Client: The target is nucleoside 2-deoxyribosyltransferase from a Caldilineaceae bacterium: MPMQNIAICGSMTFIEQMRALCNELEAKGHRVFLPQDDEFDYQMRNAEAQIARKQKYIDDHLTKIRMSDAVLIANYDKHGVAGYIGPNTLMEMAFAYALGKEIWLLHAPGAQACQVEVLGLQPTVLEGFLQHLPNK

The starting nanobody, numbered sequentially along its chain: QVQLQESGGGLVQAGGSLRLSCAASAAILKNYFIGWYRQAPGKERAAAAAATLSGGNIAADSVKGRFTISRDNAKNTVYLQMNSLKPEDTAVYYCAAFHGRRPGGDYWGQGTQVTVSS

Computed backbone of the complex, before any changes:
Amino acid sequence: MPMQNIAICGSMTFIEQMRALCNELEAKGHRVFLPQDDEFDYQMRNAEAQIARKQKYIDDHLTKIRMSDAVLIANYDKHGVAGYIGPNTLMEMAFAYALGKEIWLLHAPGAQACQVEVLGLQPTVLEGFLQHLPNK
Amino acid sequence: QVQLQESGGGLVQAGGSLRLSCAASAAILKNYFIGWYRQAPGKERAAAAAATLSGGNIAADSVKGRFTISRDNAKNTVYLQMNSLKPEDTAVYYCAAFHGRRPGGDYWGQGTQVTVSS
Repeated sequence: MPMQNIAICGSMTFIEQMRALCNELEAKGHRVFLPQDDEFDYQMRNAEAQIARKQKYIDDHLTKIRMSDAVLIANYDKHGVAGYIGPNTLMEMAFAYALGKEIWLLHAPGAQACQVEVLGLQPTVLEGFLQHLPNK
Repeated sequence: QVQLQESGGGLVQAGGSLRLSCAASAAILKNYFIGWYRQAPGKERAAAAAATLSGGNIAADSVKGRFTISRDNAKNTVYLQMNSLKPEDTAVYYCAAFHGRRPGGDYWGQGTQVTVSS
């Protein structure tokens, strides 16, 4: 199985699950970028500062995706939504799409506001199993 | 045309450190982020770390906490500091320049060998 460079994308709520995915992918010989934990200013009330901080995170994620062959979307269930995808994750899927990277969606997206957008980005749905990764 | 030049490779004992350099033009450093890849014998080129235009420092999980990138714009050089080296870090290390916010022309160095003995 050829090695691929993979960026894992998903809510930090799923960090433990994403670490497990990383370990499994690395055991198969892949190289993985995990999402970085972010330290927010807990006194943040300045919208301009929040926007500047978001710009840095966007550039960081763009860079990871640009260096990768594929993104793996760790869309576990959250808030009663099957296959949850938040705004940051949707942006990362769009980056991968625009950059011509493979998009691997771990779970089928359930009913949620962005479901059509997610499916319109033409991801490969793995149905929860990493052995369903495309061979190329 | 040579746009990127790596240096600083060599033989180092496990647990040791090494600093690689990637010399680039000022024009490249202005608009491109610099990433480091590595290629072990018989393997594909693997992503290791990158410095972003917004000051981020990105690392693949396998090297996180051990590899860091810094930039010295006065010397037109990006550095990869590699600490706590392991034999599995043995590879040819390449620097690459990618346009930071759009697909486009990529530039690659020739590579520098790093060998970590046990």

Consultant: All the structures and binding effects here are predictions; none are measurements.

Client: In the first round, would R102D bind weaker than the starting design, or stronger?

Consultant: Far weaker, by prediction. The binder's Arg102, in CDR3, makes a backbone hydrogen bond to the target's Arg66. Aspartate reverses the charge, but no reliable pose emerges to show what goes wrong.

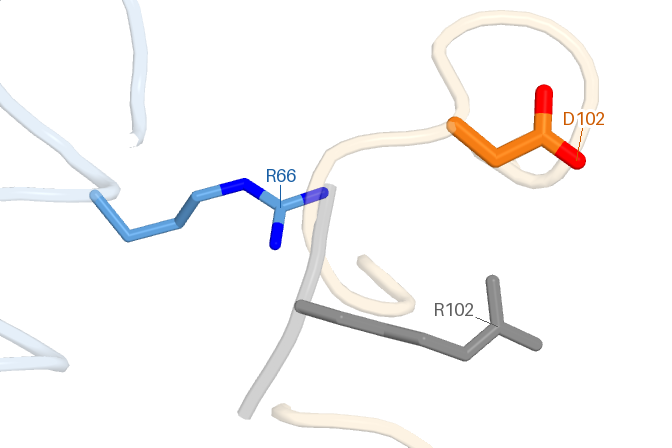
R102D overlaid on the earlier pose near target Arg66, with the old side chain gray, the new orange and the target blue. Dashes in these pictures mark polar contacts in a single prediction; some don't hold up in repeat predictions, and the text doesn't count them.

Client: Does the binder do better with T52S and G100L together?

Consultant: Yes, it is predicted to bind better, and both carry forward. In CDR2, Ser52 keeps threonine's contact with target Thr63 and adds a hydrogen bond to target Asp60. In CDR3, Gly100 only grazes target Leu62, whereas leucine lies against Asp59, Leu62 and Thr63, plausibly covering exposed helix surface. This round cannot separate their contributions.

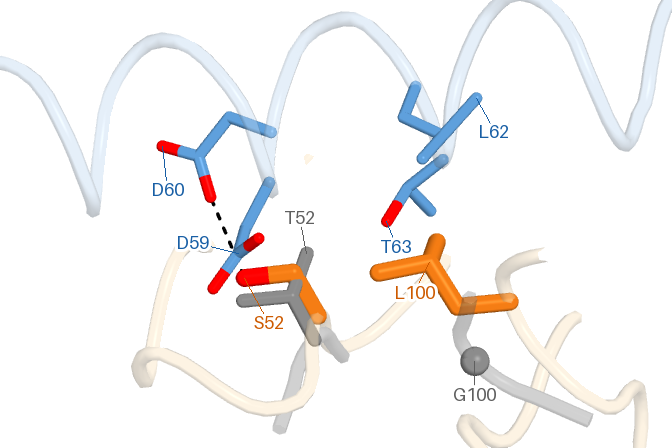
T52S and G100L with target Asp59, Asp60, Leu62 and Thr63.

Client: Is F98L a downgrade from the best design so far?

Consultant: No, a predicted upgrade, and it stays. Both side chains rest against target Arg66 from CDR3. Leucine may fit more comfortably, though the contacts don't show why.

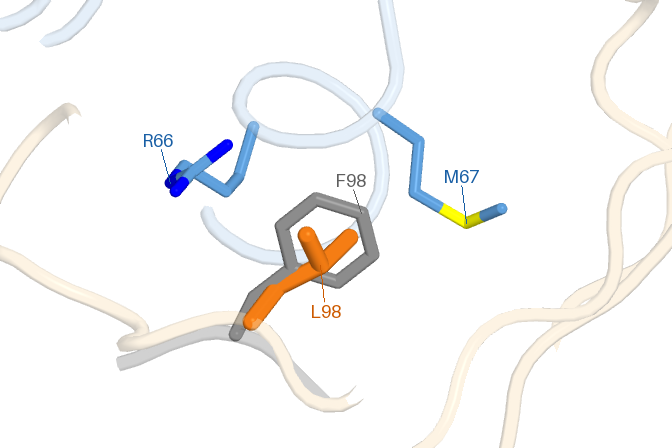
F98L with target Arg66 and Met67.

Client: How would you tag H99E: better, worse or tie?

Consultant: Worse, as modelled. This CDR3 position keeps its backbone hydrogen bond to target Arg66, but the binder's Phe33 and Arg102 lose their contacts with that arginine. New contacts elsewhere apparently don't compensate.

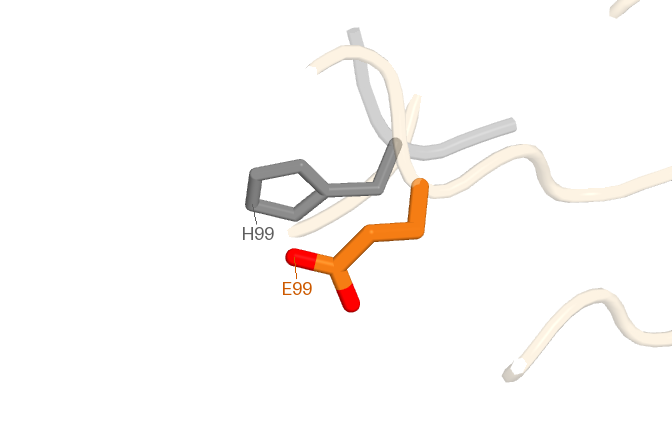
H99E, with no target residue close enough to draw.

Client: Is I58V going to bind worse?

Consultant: No, about equally in the prediction, so isoleucine stays. From CDR2 it touches target Phe33, Asp60, Thr63 and Lys64. The shorter valine reaches only Asp60 and Lys64, at no evident cost.

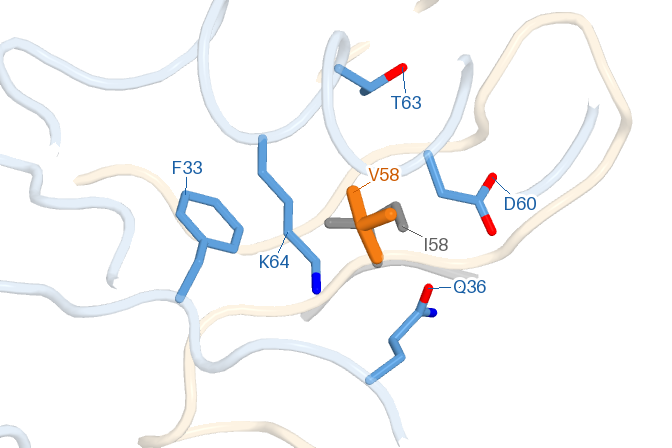
I58V with target Phe33, Gln36, Asp60, Thr63 and Lys64.

Client: Would L53T bind weaker or stronger?

Consultant: Probably neither; the predictions are roughly equal, and leucine remains. It has no consistent target contact from this CDR2 position, and threonine merely brushes target Asp59, so little seems at stake.

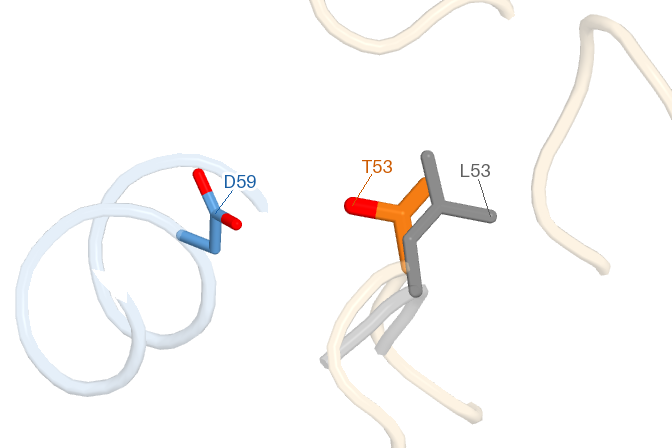
L53T with target Asp59.

Client: Does binding improve with F33W and G56D?

Consultant: No, it is predicted to be far worse. The binder's Phe33, in CDR1, sits against target Thr63, Arg66 and Met67; the bulkier tryptophan scarcely reaches Thr63. In CDR2, Asp56 turns glycine's faint contacts into a salt bridge with target Lys56, but also approaches the like-charged Asp60. Either mutation could be responsible.

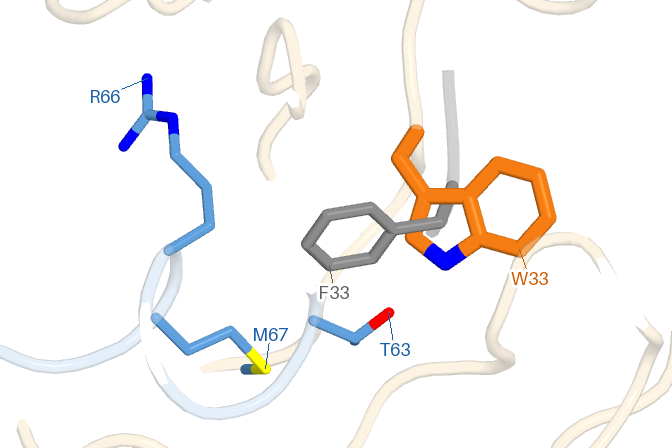
F33W with target Thr63, Arg66 and Met67.

Client: Should S54Q count as a downgrade?

Consultant: No, a lateral move by prediction, so serine stays. Both residues touch target Lys56 and hydrogen-bond to Asp59 from CDR2. Glutamine also reaches target Gln55, without apparent benefit.

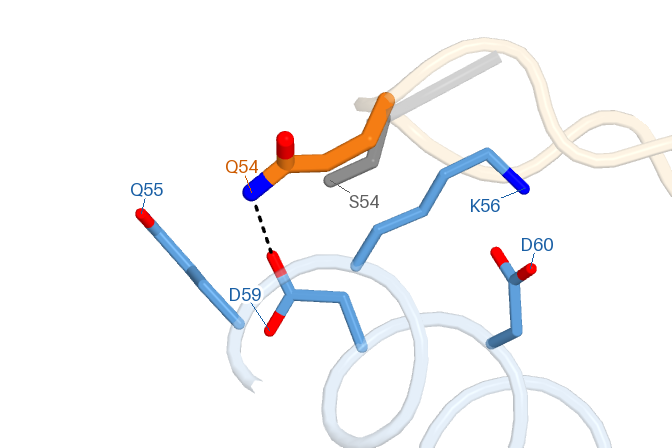
S54Q with target Gln55, Lys56, Asp59 and Asp60.

Client: Better, worse or tie for A59F?

Consultant: Better, as computed, and it joins the best design so far. Alanine and phenylalanine both only skim target Phe33 from CDR2, and the binder's Ser52 loses some contact with target Asp60. The contacts don't explain the gain.

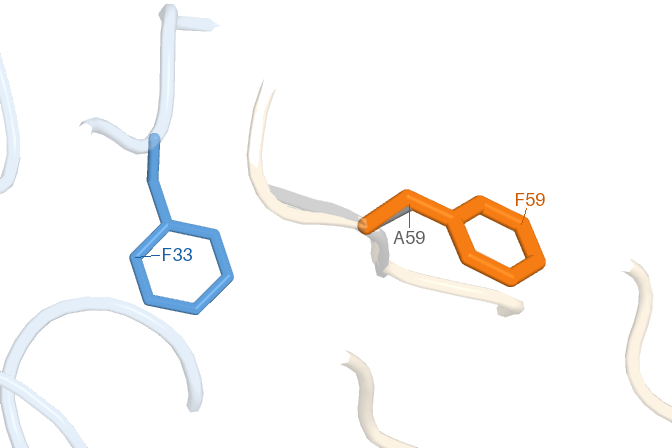
A59F with target Phe33.

Client: Will L98K bind worse?

Consultant: No, it is expected to bind about equally, and leucine stays. Lysine trades snug contact with target Arg66 for contact with Met67, placing its positive charge near that arginine. The binder's Arg102 also loses its bond to Arg66. The gains and losses may offset.

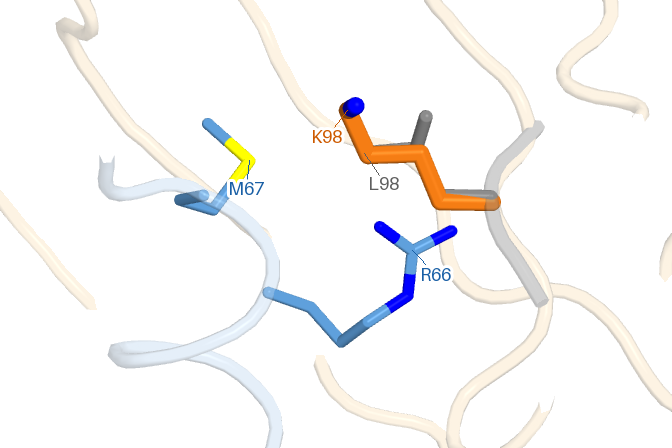
L98K with target Arg66 and Met67.

Client: Would G104E with D106Y be weaker or stronger?

Consultant: Much weaker, the predictions say. In CDR3, Gly104 grazes target Arg66, while glutamate finds no stable partner. Asp106 forms a salt bridge with Arg66; tyrosine instead hydrogen-bonds to target Lys101 and the backbone of Met67 and Ser68. Losing the charge pair is a plausible cause, but neither mutation appears alone.

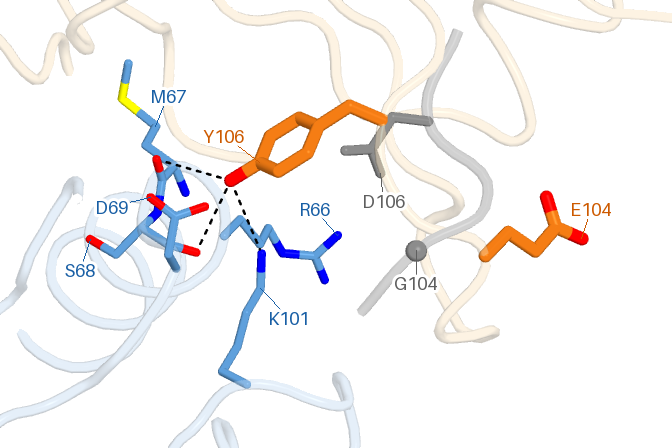
D106Y and G104E, with the old binder overlaid on the new pose, beside target Arg66, Met67, Ser68, Asp69 and Lys101.

Client: Does it bind better with S54Y?

Consultant: No, worse by prediction. Tyrosine lies along target Gln55, Lys56 and Asp59, but hydrogen-bonds to Gln55 instead of Asp59. Serine and glutamine both bond to Asp59, suggesting that this partner matters more than added surface.

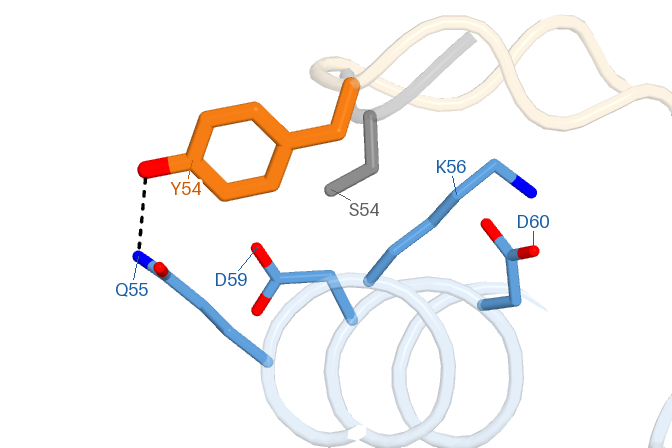
S54Y with target Gln55, Lys56, Asp59 and Asp60.

Client: Is F59Y a step down?

Consultant: No, a predicted sideways move, so phenylalanine stays. Either ring makes only glancing contact with target Phe33, and the hydroxyl finds no target partner.

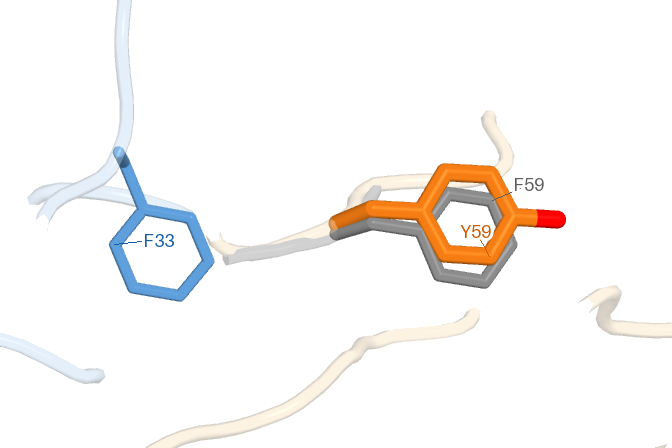
F59Y with target Phe33.

Client: Which tag fits F59M with H99F?

Consultant: Worse, as predicted. Met59 still skims target Phe33, and Phe99 keeps the backbone bond to target Arg66. The binder's framework Glu44 loses touch with target Met3, but the contacts don't single out either mutation.

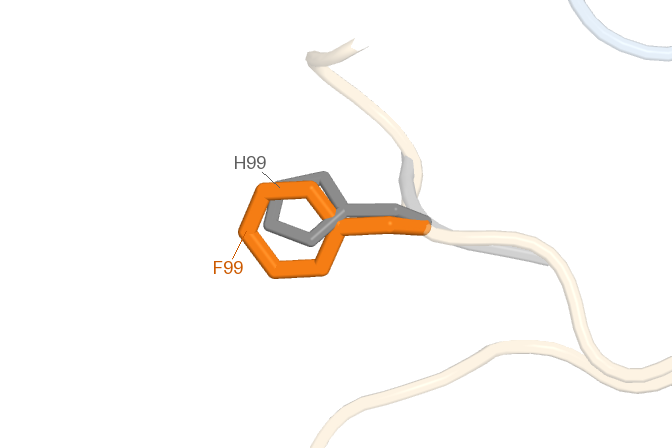
H99F, with no target residue near enough to draw.

Client: Is S52T going to bind worse?

Consultant: No, about equally as modelled, and serine stays. Restoring threonine keeps contact with target Thr63 but drops the hydrogen bond to Asp60, while the binder's Ser54 lets go of target Lys56 and Asp59. The tie suggests that G100L supplied most of the earlier joint gain, though the background has since changed.

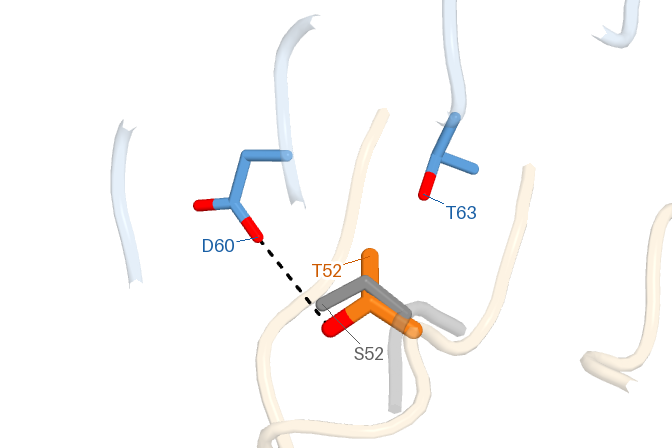
S52T with target Asp60 and Thr63.

Client: Would A50K bind weaker or stronger?

Consultant: Far weaker, by prediction. The binder's Ala50, in CDR2, nestles against target Met67. Lysine yields no trustworthy pose; a long, charged side chain probably cannot fit this nonpolar spot.

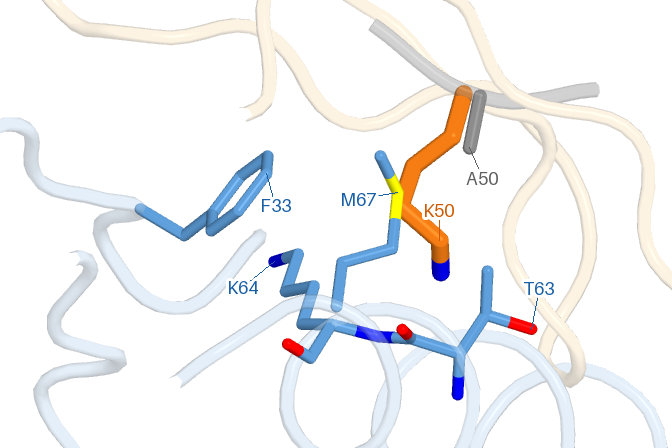
A50K overlaid on the earlier pose, with target Phe33, Thr63, Lys64 and Met67.

Client: Does F59L improve binding?

Consultant: No, predicted binding is worse. Leucine also just brushes target Phe33, and the binder's framework Arg45 loses its backbone bond to target Asn5. With alanine and leucine both trailing phenylalanine, and tyrosine matching it, an aromatic ring may help indirectly, perhaps by supporting the binder's shape.

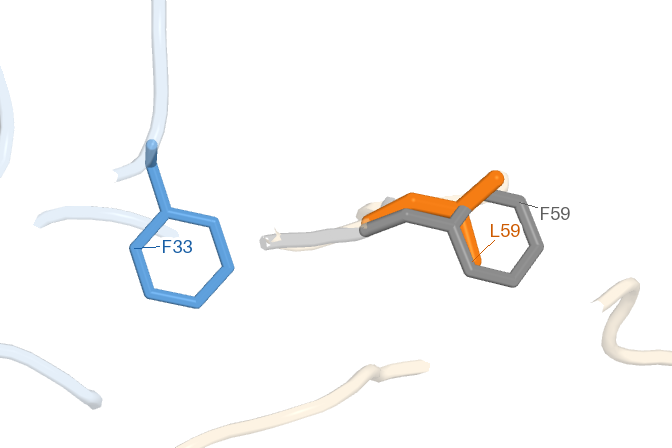
F59L with target Phe33.

Client: Should H99S be considered a downgrade?

Consultant: Yes, a large predicted downgrade. Its backbone bond to target Arg66 survives, but the binder loses backbone bonds from Arg45 to Asn5, Ser62 to Glu26 and Arg102 to Arg66. Every replacement keeps position 99's own bond, so histidine may matter for positioning CDR3.

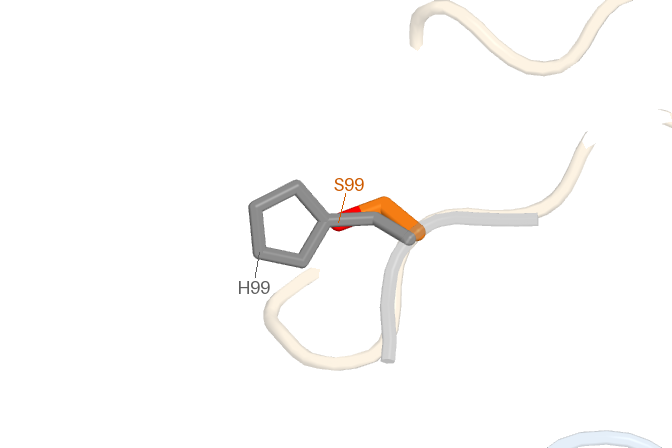
H99S, with no target residue within drawing range.

Client: Which design is best overall?

Consultant: The one carrying T52S, A59F, F98L and G100L. It is predicted to bind far better than the start, with a confidently modelled interface: QVQLQESGGGLVQAGGSLRLSCAASAAILKNYFIGWYRQAPGKERAAAAAASLSGGNIFADSVKGRFTISRDNAKNTVYLQMNSLKPEDTAVYYCAALHLRRPGGDYWGQGTQVTVSS

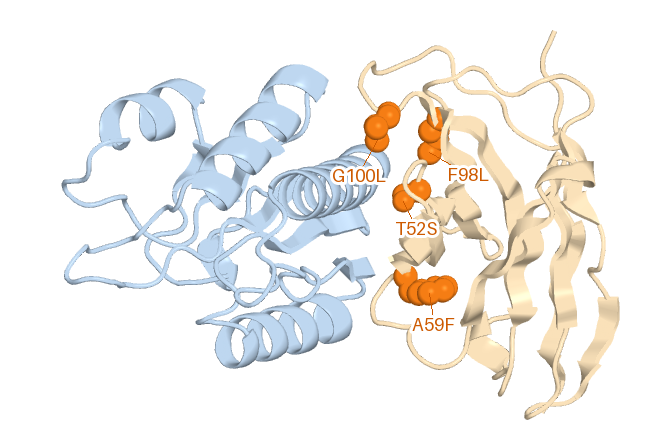
The final complex, target pale blue and binder pale orange, with side chains that differ from the start as orange spheres.

Client: What does this target want from a binder?

Consultant: The predictions favor covering the target helix from Lys56 to Met67 with well-fitting nonpolar side chains. On the binder, that means Phe33 against Thr63, Arg66 and Met67, a small Ala50 against Met67, Leu100 over Leu62 and Thr63, and isoleucine or valine at 58. Leucine or lysine suits 98, and phenylalanine or tyrosine suits 59 despite little direct contact.

They also favor keeping the binder's His99, Arg102 and Asp106 around target Arg66, and serine or glutamine at 54 to bond with target Asp59. Serine and threonine both serve at 52. In the framework, Tyr37 holds target Met67, while Arg45, Ala47 and Asp61 bond to the strands at target Asn5 and Val32.

They argue against lysine at 50, aspartate at 102, tyrosine at 54 and replacing His99, and against F33W with G56D or G104E with D106Y, where the blame remains unassigned. Extra contacts seem a poor trade when they displace existing ones along the helix.